Client: The target is kinesin light chain, from an unclassified Rotaria species.
Target sequence: MKDYSKSLDYFQKCLTIYQQTLPERHPNQAITYSNIGDIHRLIGDYEKAIEFHRKALNIQENVQCNPLDCATTYINLGETYRQMKDYTTALTYYEKGLEIRENKLPKNHPDLAVVYHNLSKLYLSTRQYNMAMKNVQQAVEIAQEKLPSNHPHVLEYKETFEKIRKKM
Starting binder sequence: MEEFKRKVREIVEMLAEKGALPESKANLSDEEISVLANFAARYIELVLEGSLEVYDVIAEAQKNGITKDLLFKVFDNYMHSLIH

The two are predicted to dock like this:
């Protein structure tokens, strides 16, 4: 069951605890900001989603951090801007996150499939069907290799593949 | 508890894969995972209650060799998984 109000309350309380138990601008505070931003995106409050994801980036870019955490924040910003239909900004953030993940992860890693699927949805929305197909095929290929056939991501990526195929 | 313990192990393994933990922490024993899971369960309950006892749980976890960094990462990832 998805309870965005309860999850938001949890992370806001965690932020207070972290401010009292961790040094200012600790990387774990960035994680909490990113989680709050993700909840706001899921609720549809895109302005707050951007605000909190940028708070996470501000910490991540100004302290030595795990590059994959930065990549996740970039991908979440890309998702937020895509849902706002700002496809140019979304593509910029997706490309930043993809570059990091491709450099750090094996070519068949499921976290790469997530980005390829997100790109396929962006290209479908902008009627770039060849690019949408290229990206969704990569996502499906990785998911079929690495995940069970009934996994939600496998099912979702195949659904997107069929949507794109019908447009071509 | 066994389902929660399994989820905690999955989170620890994911963090290690991302390079967020030393490799020596990527392979915690069943006992170490049980200890971490017990602290995680109590921490989450106290946070949701708004109880100041949460700070005592954090301090006790550190006495058992569980850093604040690990404790908070596990909790945040668990709670995030509930919204996805």
């Amino acid at each position: 069951m998805k309870d965005y109000s309860k999850s938001l309350d949890y992370f806001q309380k965690c932020l207070t605890i972290y401010q009292q138990t961790l040094p200012e601008r600790h990387p774990n505070q960035a994680i909490t900001y990113s989680n709050i931003g993700d909840i706001h995106r899921l609720i549809g409050d895109y302005e707050k989603a951007i605000e909190f994801h940028r708070k996470a980036l501000n910490i991540q870019e100004n302290v030595q951090c795990n590059p994959l955490d930065c990549a996740t924040t970039y991908i979440n910003l890309g998702e937020t801007y895509r849902q706002m239909k700002d496809y140019t900004t979304a593509l910029t953030y997706y490309e930043k996150g993809l570059e990091i993940r491709e450099n750090k992860l094996p070519k068949n890693h499921p976290d790469l499939a997530v980005v390829y699927h997100n790109l396929s949805k962006l290209y479908l929305s902008t009627r770039q069907y060849n690019m949408a197909m290229k990206n969704v095929q990569q996502a499906v290929e990785i998911a079929q290799e690495k995940l069970p056939s009934n996994h939600p991501h496998v099912l979702e990526y195949k659904e997107t593949f069929e949507k794109i195929r019908k447009k071509m | 508890m066994e389902e929660f313990k399994r989820k905690v192990r999955e989170i620890v393994e994911m963090l290690a894969e991302k390079g967020a933990l030393p490799e020596s922490k990527a392979n915690l024993s069943d006992e170490e995972i049980s200890v971490l899971a017990n602290f995680a369960a109590r921490y989450i309950e106290l946070v949701l209650e708004g109880s100041l006892e949460v700070y005592d749980v954090i301090a006790e976890a550190q006495k058992n060799g569980i850093t604040k960094d690990l404790l908070f990462k596990v909790f945040d990832n668990y709670m995030h998984s509930l919204i996805h």
All the structures here are modelled, and every effect on binding is a computed interface score's opinion, not a laboratory result. Round 1 makes three mutations in the binder: Gly19→Met/Tyr43→Ile/Gly50→Pro. Gly19 and Gly50 are in loops, and Tyr43 is in helix 2. How does it fare?

Consultant: It is less likely to bind, by the model, so the starting design remains the running best. Before the change, binder Tyr43 lightly touches target Tyr10, Cys14, Ile17 and Tyr18, while the two glycines graze target Asn66 and Lys13. The variant's placement is too uncertain to read new contacts. Isoleucine lacks tyrosine's ring and hydroxyl, which may matter beside two target tyrosines, but the three mutations can't be separated.

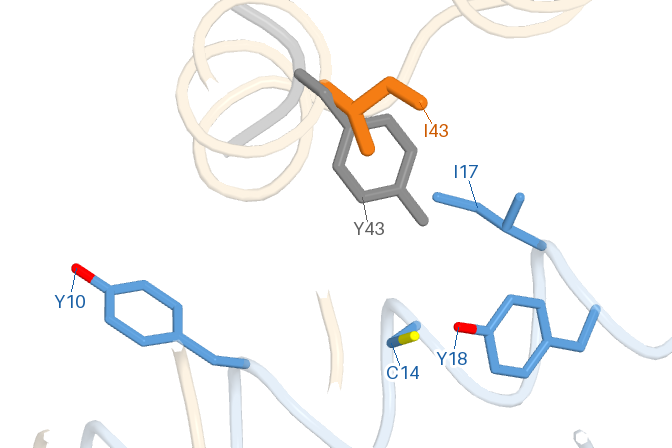
Binder Tyr43→Ile beside target Tyr10, Cys14, Ile17 and Tyr18, with the old side chain gray, the new one orange and the target blue. Throughout, dashed lines are the polar contacts of just the one model drawn; the text follows the consensus of the predictions, so the two can differ.

Client: Round 2 tries Lys18→Leu/Asp76→Ser, in helices 1 and 4. What happens?

Consultant: It underperforms the running best in silico, and neither mutation is kept. In the running best, binder Lys18 packs against target Leu68, and its backbone hydrogen-bonds to target Asn66. Binder Asp76 lies against target Phe11 and Tyr18 and hydrogen-bonds to Tyr18 and Thr32. With no reliable placement for the variant, the contacts don't show why it loses.

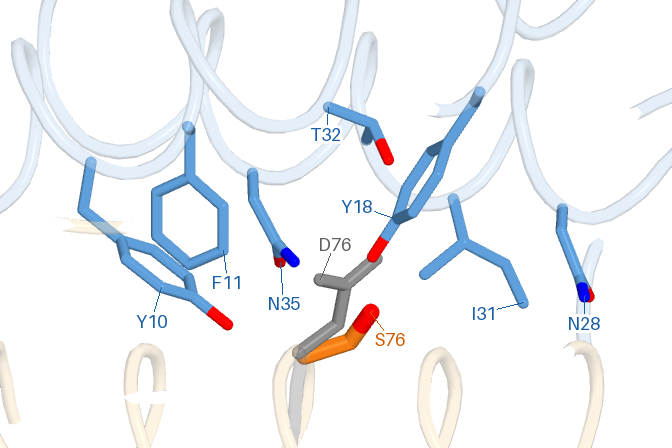
Binder Asp76→Ser, laid onto the earlier design's pose, near target Tyr10, Phe11, Tyr18, Asn28, Ile31, Thr32 and Asn35.

Client: Round 3 changes two helix 4 residues, Phe75→Ser/His80→Tyr. What is the effect?

Consultant: Predicted affinity increases by a large margin, and both mutations are carried forward. Position 75 only grazes target Tyr10, before and after. His80 packs on target Asn35 and hydrogen-bonds to target Asp38; Tyr80 keeps both contacts and also packs on Asp38. Elsewhere, Lys18 gains a salt bridge with target Asp111 and Ile44 packs on target Tyr10, while Asp69 loses its hydrogen bond to target Asn28. Tyrosine's larger ring, still with a polar group, plausibly helps at position 80, though the pair is only tested together.

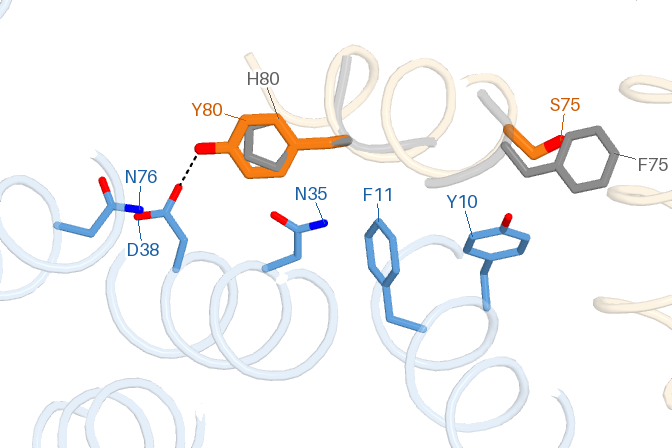
Binder His80→Tyr and Phe75→Ser near target Tyr10, Phe11, Asn35, Asp38 and Asn76.

Client: Round 4 takes Glu17→Ala/Ile44→Lys/Ser75→Asn, in helices 1, 2 and 4. Does that change the prediction?

Consultant: Yes, predicted affinity decreases sharply, and the running best stays. There, Glu17 hydrogen-bonds to and packs on target His109, Ile44 packs on target Tyr10, and Ser75 barely reaches Tyr10. The variant has no dependable placement. One likely factor is Lys44, which puts a charge where a greasy side chain met an aromatic ring, but Ala17 also gives up a polar group.

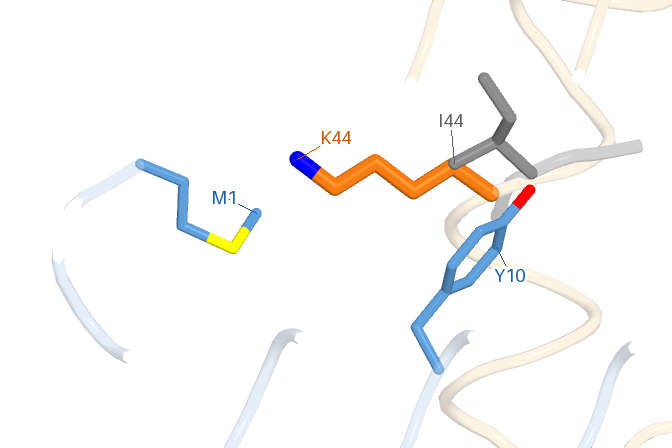
Binder Ile44→Lys near target Met1 and Tyr10.

Client: Round 5 combines Ala20→Lys/Leu52→Pro/Lys63→Glu/Ile83→Val. Position 20 is in a loop, 52 and 63 are in helix 3, and 83 is in helix 4. How does it compare?

Consultant: It outperforms the running best in silico, and all four mutations are carried forward. Yet positions 20, 52 and 63 have no steady target contact afterwards, and Val83 packs on the same target residues as Ile83: Tyr4, Ile39 and Leu42. Leu82 gains a backbone-to-backbone hydrogen bond with target Asp3, while Glu17 loses target His109 and Lys18 loses Asn66 and Leu68. These contacts don't account for the gain.

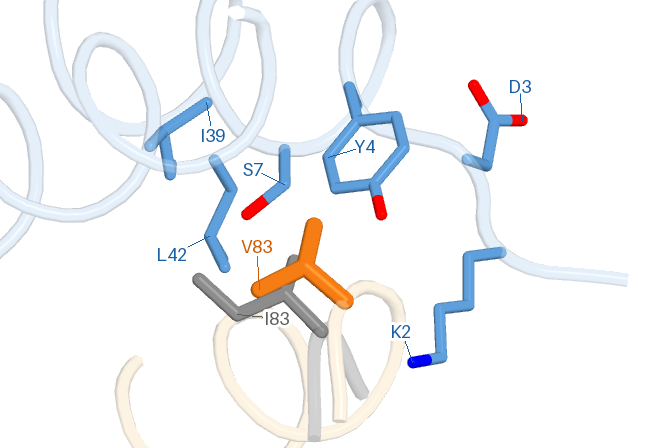
Binder Ile83→Val near target Lys2, Asp3, Tyr4, Ser7, Ile39 and Leu42.

Client: Round 6 is Val54→Ile in helix 3 with Lys68→Leu/Phe72→Leu/Leu82→Asn in helix 4. What is the result?

Consultant: It is far less likely to bind, by the model, so none of the four is kept. Lys68's side chain hydrogen-bonds to the backbone of target Thr21; Leu68 has no polar group to do so and makes no steady contact. Phe72 packs on target Tyr18 and Leu22, but Leu72 only on Tyr18. Ile54 merely grazes target Ile17, where Val54 packed, and position 82 loses its bond to target Asp3. The lost polar contact probably contributes, though no single mutation can be blamed.

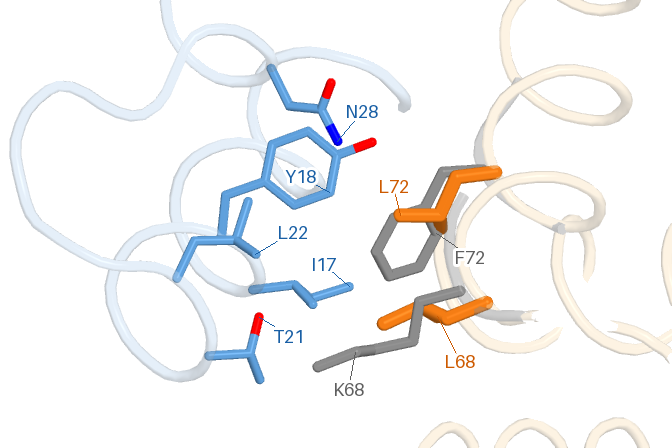
Binder Phe72→Leu and Lys68→Leu near target Ile17, Tyr18, Thr21, Leu22 and Asn28.

Client: Round 7 tests Glu49→Asp/Tyr55→Leu/His84→Gln, in helix 2, helix 3 and the C-terminal loop. Where does it land?

Consultant: Predicted affinity is about unchanged, and the running best stays. Position 49 has no steady target contact either way. Tyr55 packs on target Ile17, Gln20 and Thr21, whereas Leu55 just brushes the last two. His84 hydrogen-bonds to target Asp38; Gln84 only grazes target Lys2. Contacts are lost without a matching penalty, and they don't explain why.

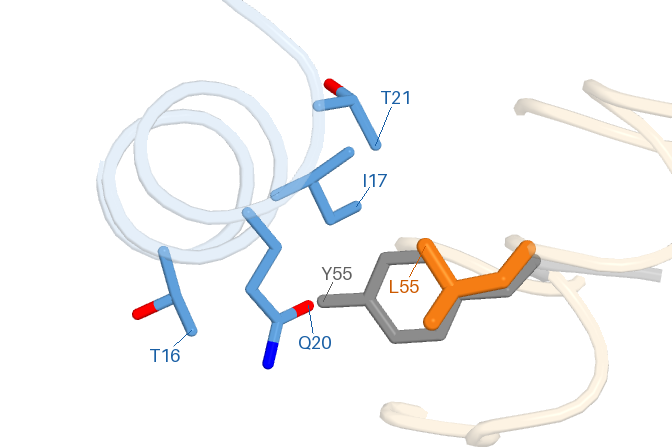
Binder Tyr55→Leu near target Thr16, Ile17, Gln20 and Thr21.

Client: Round 8 applies Lys18→Leu/Asp76→Ser to the current running best. What does the pair do here?

Consultant: It is about as likely to bind, by the model, and isn't carried forward. Lys18 has no steady contact in this running best, while Leu18 packs on target Leu68. Asp76 hydrogen-bonds to target Tyr10 and Tyr18 and packs on Tyr10 and Phe11; Ser76 keeps only the Tyr18 bond. Leucine's greasy contact may offset what the smaller serine gives up.

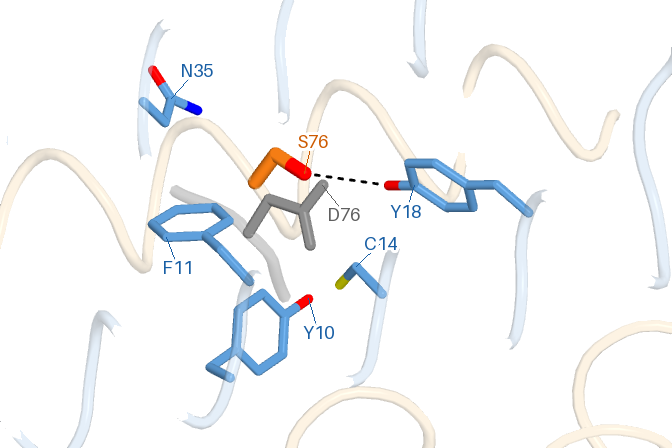
Binder Asp76→Ser near target Tyr10, Phe11, Cys14, Tyr18 and Asn35.

Client: Round 9 makes Pro52→Leu/Ser75→Phe/Tyr80→Arg/Val83→Ile, restoring the starting residues at 52, 75 and 83. What follows?

Consultant: It underperforms badly in silico, and the running best stays. Arg80 forms a salt bridge with target Asp38 and a hydrogen bond to Asn35, but loses Tyr80's packing on Phe11 and Asn35. Phe75 gains packing on target Tyr10 and Cys14. Ile83 keeps target Ile39 but loses Tyr4 and Leu42, and Met79 loses Lys6 and Ser7. The charge match at Asp38 apparently doesn't make up for the other losses, whichever mutation causes them.

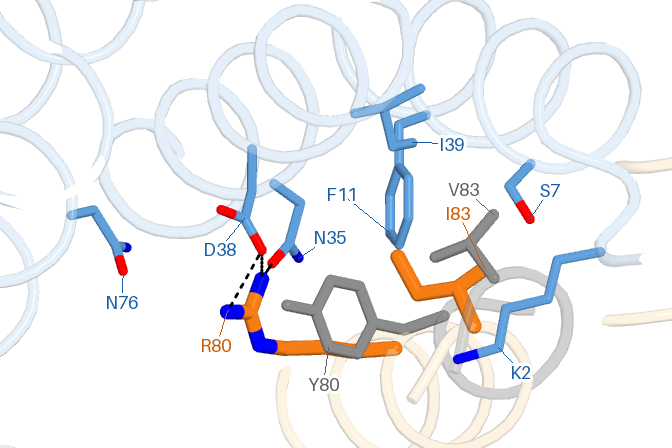
Binder Val83→Ile and Tyr80→Arg near target Lys2, Ser7, Phe11, Asn35, Asp38, Ile39 and Asn76.

Client: Round 10 has three helix 4 mutations, Lys68→His/Phe72→Tyr/Asp76→Pro. How do they do?

Consultant: Predicted affinity drops steeply, and none is kept. His68 packs on target Thr21 and Leu22 but loses the hydrogen bond to Thr21's backbone. Tyr72 actually adds contacts, including a hydrogen bond to Thr21. Pro76 retains packing on target Phe11 but loses both tyrosine hydrogen bonds. Proline fits poorly within a helix, so it is a likely suspect, though an unisolated one.

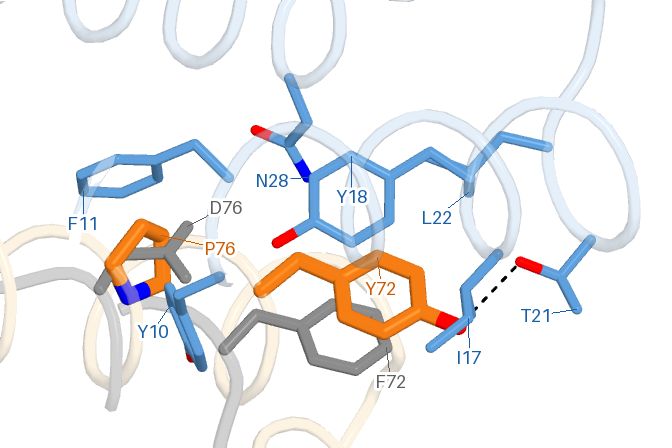
Binder Phe72→Tyr and Asp76→Pro near target Tyr10, Phe11, Ile17, Tyr18, Thr21, Leu22 and Asn28.

Client: Round 11 is Met14→Tyr/Lys18→Leu/Asp76→Ser, with position 14 in helix 1. What does the model say?

Consultant: It is more likely to bind, by the model, and all three mutations are carried forward. Met14 has no steady target contact, while Tyr14 packs on and hydrogen-bonds to target Asp111. Leu18 packs on target Leu68, and its backbone bonds to Asn66; Ser76 keeps its bond to Tyr18. Glu17 also regains target His109. Since the other two mutations alone leave this same background about level in round 8, the gain probably depends on Tyr14, whose hydroxyl suits an acidic partner.

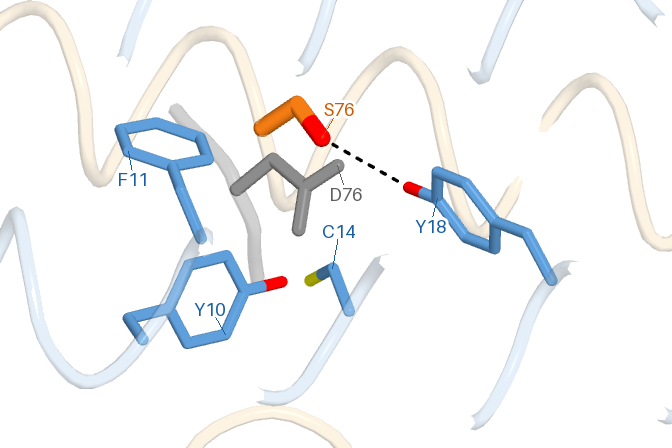
Binder Asp76→Ser near target Tyr10, Phe11, Cys14 and Tyr18.

Client: Round 12 tries Tyr43→Leu/Ile44→Tyr in helix 2 with His84→Lys in the C-terminal loop. What is the outcome?

Consultant: Predicted affinity decreases by a large margin, and the running best stays. Leu43 loses even Tyr43's light touches on target Tyr10, Cys14, Ile17 and Tyr18. Tyr44 still packs on Tyr10. Lys84 gives up target Asp38 and Leu42 for a backbone hydrogen bond to target Lys2. Leucine's smaller, non-aromatic side chain may be part of the problem, but the mutations aren't separated.

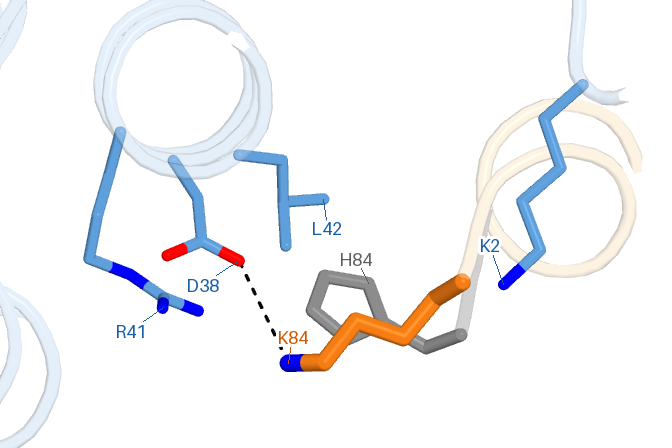
Binder His84→Lys near target Lys2, Asp38, Arg41 and Leu42.

Client: Round 13 swaps greasy residues in helix 2, Ile44→Leu/Val47→Met. Does the model respond?

Consultant: It does: the variant underperforms in silico and is not kept. Leu44 still packs on target Tyr10. Met47 keeps Val47's packing on Tyr10 and Ile17 and adds Lys13 and Cys14, plus a backbone hydrogen bond to Lys13. Val54, however, loses its packing on Ile17. Overall the contacts look richer, so they don't explain the decline.

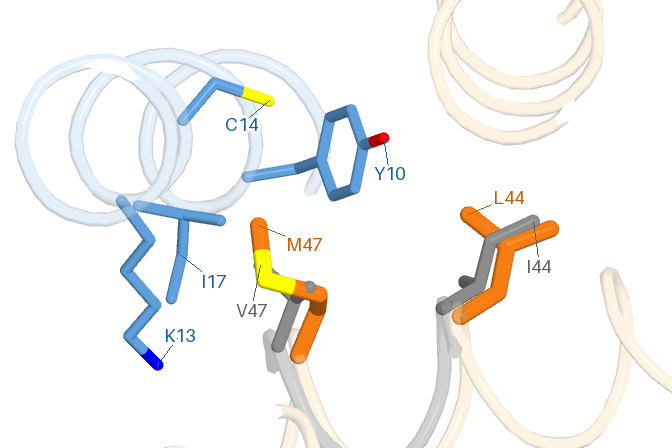
Binder Val47→Met and Ile44→Leu near target Tyr10, Lys13, Cys14 and Ile17.

Client: Round 14 combines Leu18→Lys/Tyr43→Leu/Gly50→Asp/Ser76→Asp. How does that compare?

Consultant: It is less likely to bind, by the model, and the running best stays. Lys18 loses target Asn66 and Leu68, and nearby Tyr14 loses Asp111. Leu43 barely touches target Tyr10. Asp50 does pack on target Lys13, and Asp76 adds packing on Phe11 and Tyr18 while keeping its Tyr18 bond. The helix 1 losses perhaps outweigh these gains.

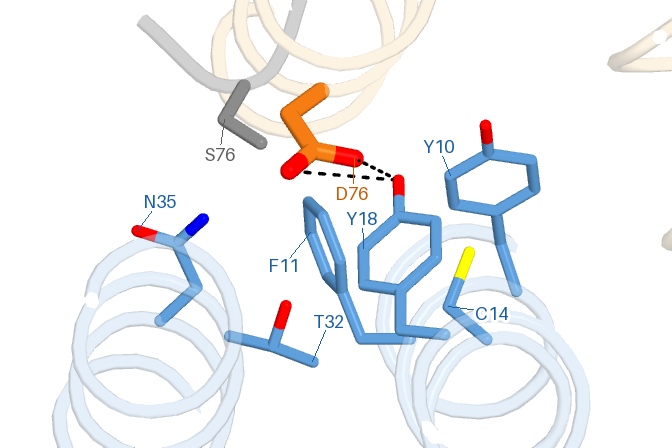
Binder Ser76→Asp near target Tyr10, Phe11, Cys14, Tyr18, Thr32 and Asn35.

Client: Round 15 makes Ser76→Ala/Tyr80→Phe, both in helix 4. What changes?

Consultant: Predicted affinity decreases, and neither mutation is kept. Ser76 hydrogen-bonds to target Tyr18, while Ala76 only grazes Tyr10, Phe11 and Tyr18. Phe80 still packs on target Asn35 and Asp38, and gains Phe11, but loses the hydrogen bond to Asp38. Each mutation removes a hydroxyl, so the lost polar contacts are a reasonable explanation for the pair.

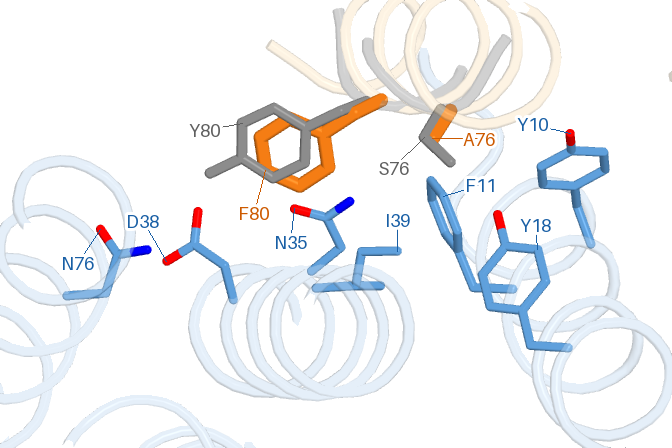
Binder Tyr80→Phe and Ser76→Ala near target Tyr10, Phe11, Tyr18, Asn35, Asp38, Ile39 and Asn76.

Client: Round 16 takes Ile58→Thr in helix 3 and Met79→Phe/Leu82→Ile/Val83→Trp in helix 4. What is the prediction?

Consultant: It is far less likely to bind, by the model, and the running best stays. The binder shifts on the target. Phe79 keeps its backbone bond to target Ser7 but loses packing on Lys6 and Phe11. Trp83 only brushes target Lys2, where Val83 packs on Tyr4 and Leu42. Tyr14 and Glu17 lose Asp111 and His109. Tryptophan may simply be too bulky at position 83, but four mutations change together.

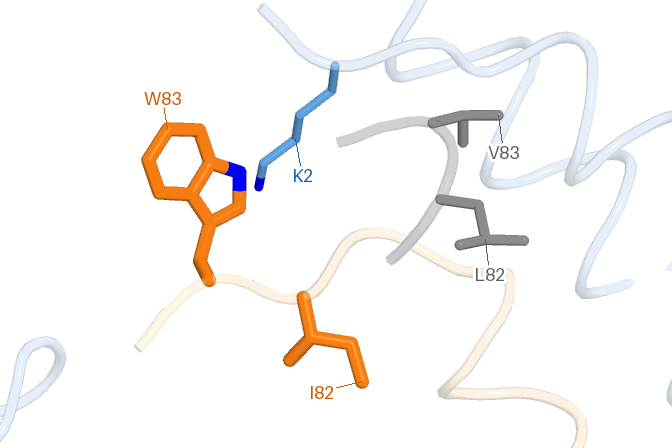
Binder Val83→Trp and Leu82→Ile near target Lys2, with the old binder laid onto the new pose.

Client: Which design is best overall, then?

Consultant: The round 11 design, which carries the mutations from rounds 3, 5 and 11 and is far more likely to bind than the starting design, by the model.
Final binder sequence: MEEFKRKVREIVEYLAELGKLPESKANLSDEEISVLANFAARYIELVLEGSPEVYDVIAEAQENGITKDLLFKVSSNYMYSLVH

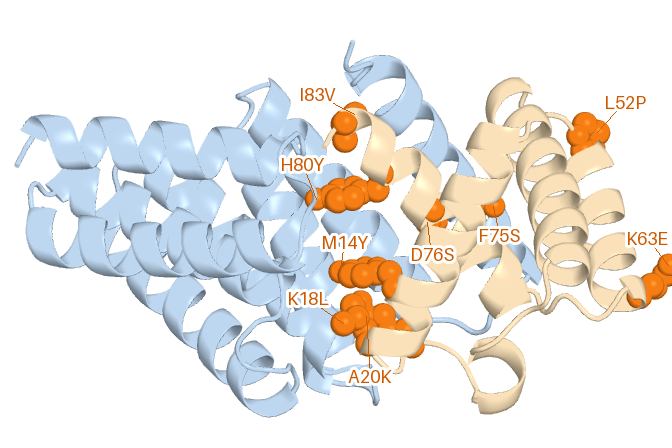
The whole final complex, with the target pale blue, the binder pale orange and the side chains that differ from the start shown as orange spheres.

Client: What does this target want from a binder?

Consultant: The predictions favor a greasy centre with polar contacts around it. In helix 2, Ile44 and Val47 pack on target Tyr10, and Val47 also reaches Ile17. Lysine at 44 falls in a heavily losing set, and even greasy swaps at 44 and 47 lose together. Tyr43 is worth keeping, since every set replacing it loses.

In helix 4, the predictions favor Phe72 against target Tyr18 and Leu22, Lys68 bonding to Thr21's backbone, and a small polar residue at 76 for Tyr18. Serine and aspartate both serve there; alanine and proline appear only in losing sets. Position 80 favors tyrosine, which offers both a ring and a hydroxyl to target Asn35 and Asp38. Position 83 favors compact valine; tryptophan is a poor bet.

In helix 1, Tyr14 for target Asp111 is the best-supported single gain. Leu18 suits target Leu68, and Glu17 suits His109. Position 55 looks more forgiving, since a set with leucine there holds level. Avoid charge in the greasy centre, proline inside helix 4 and loss of the polar groups at 76 and 80. Most of these mutations are tested in groups, so each lesson is a lead, and a longer contact list doesn't guarantee a better prediction.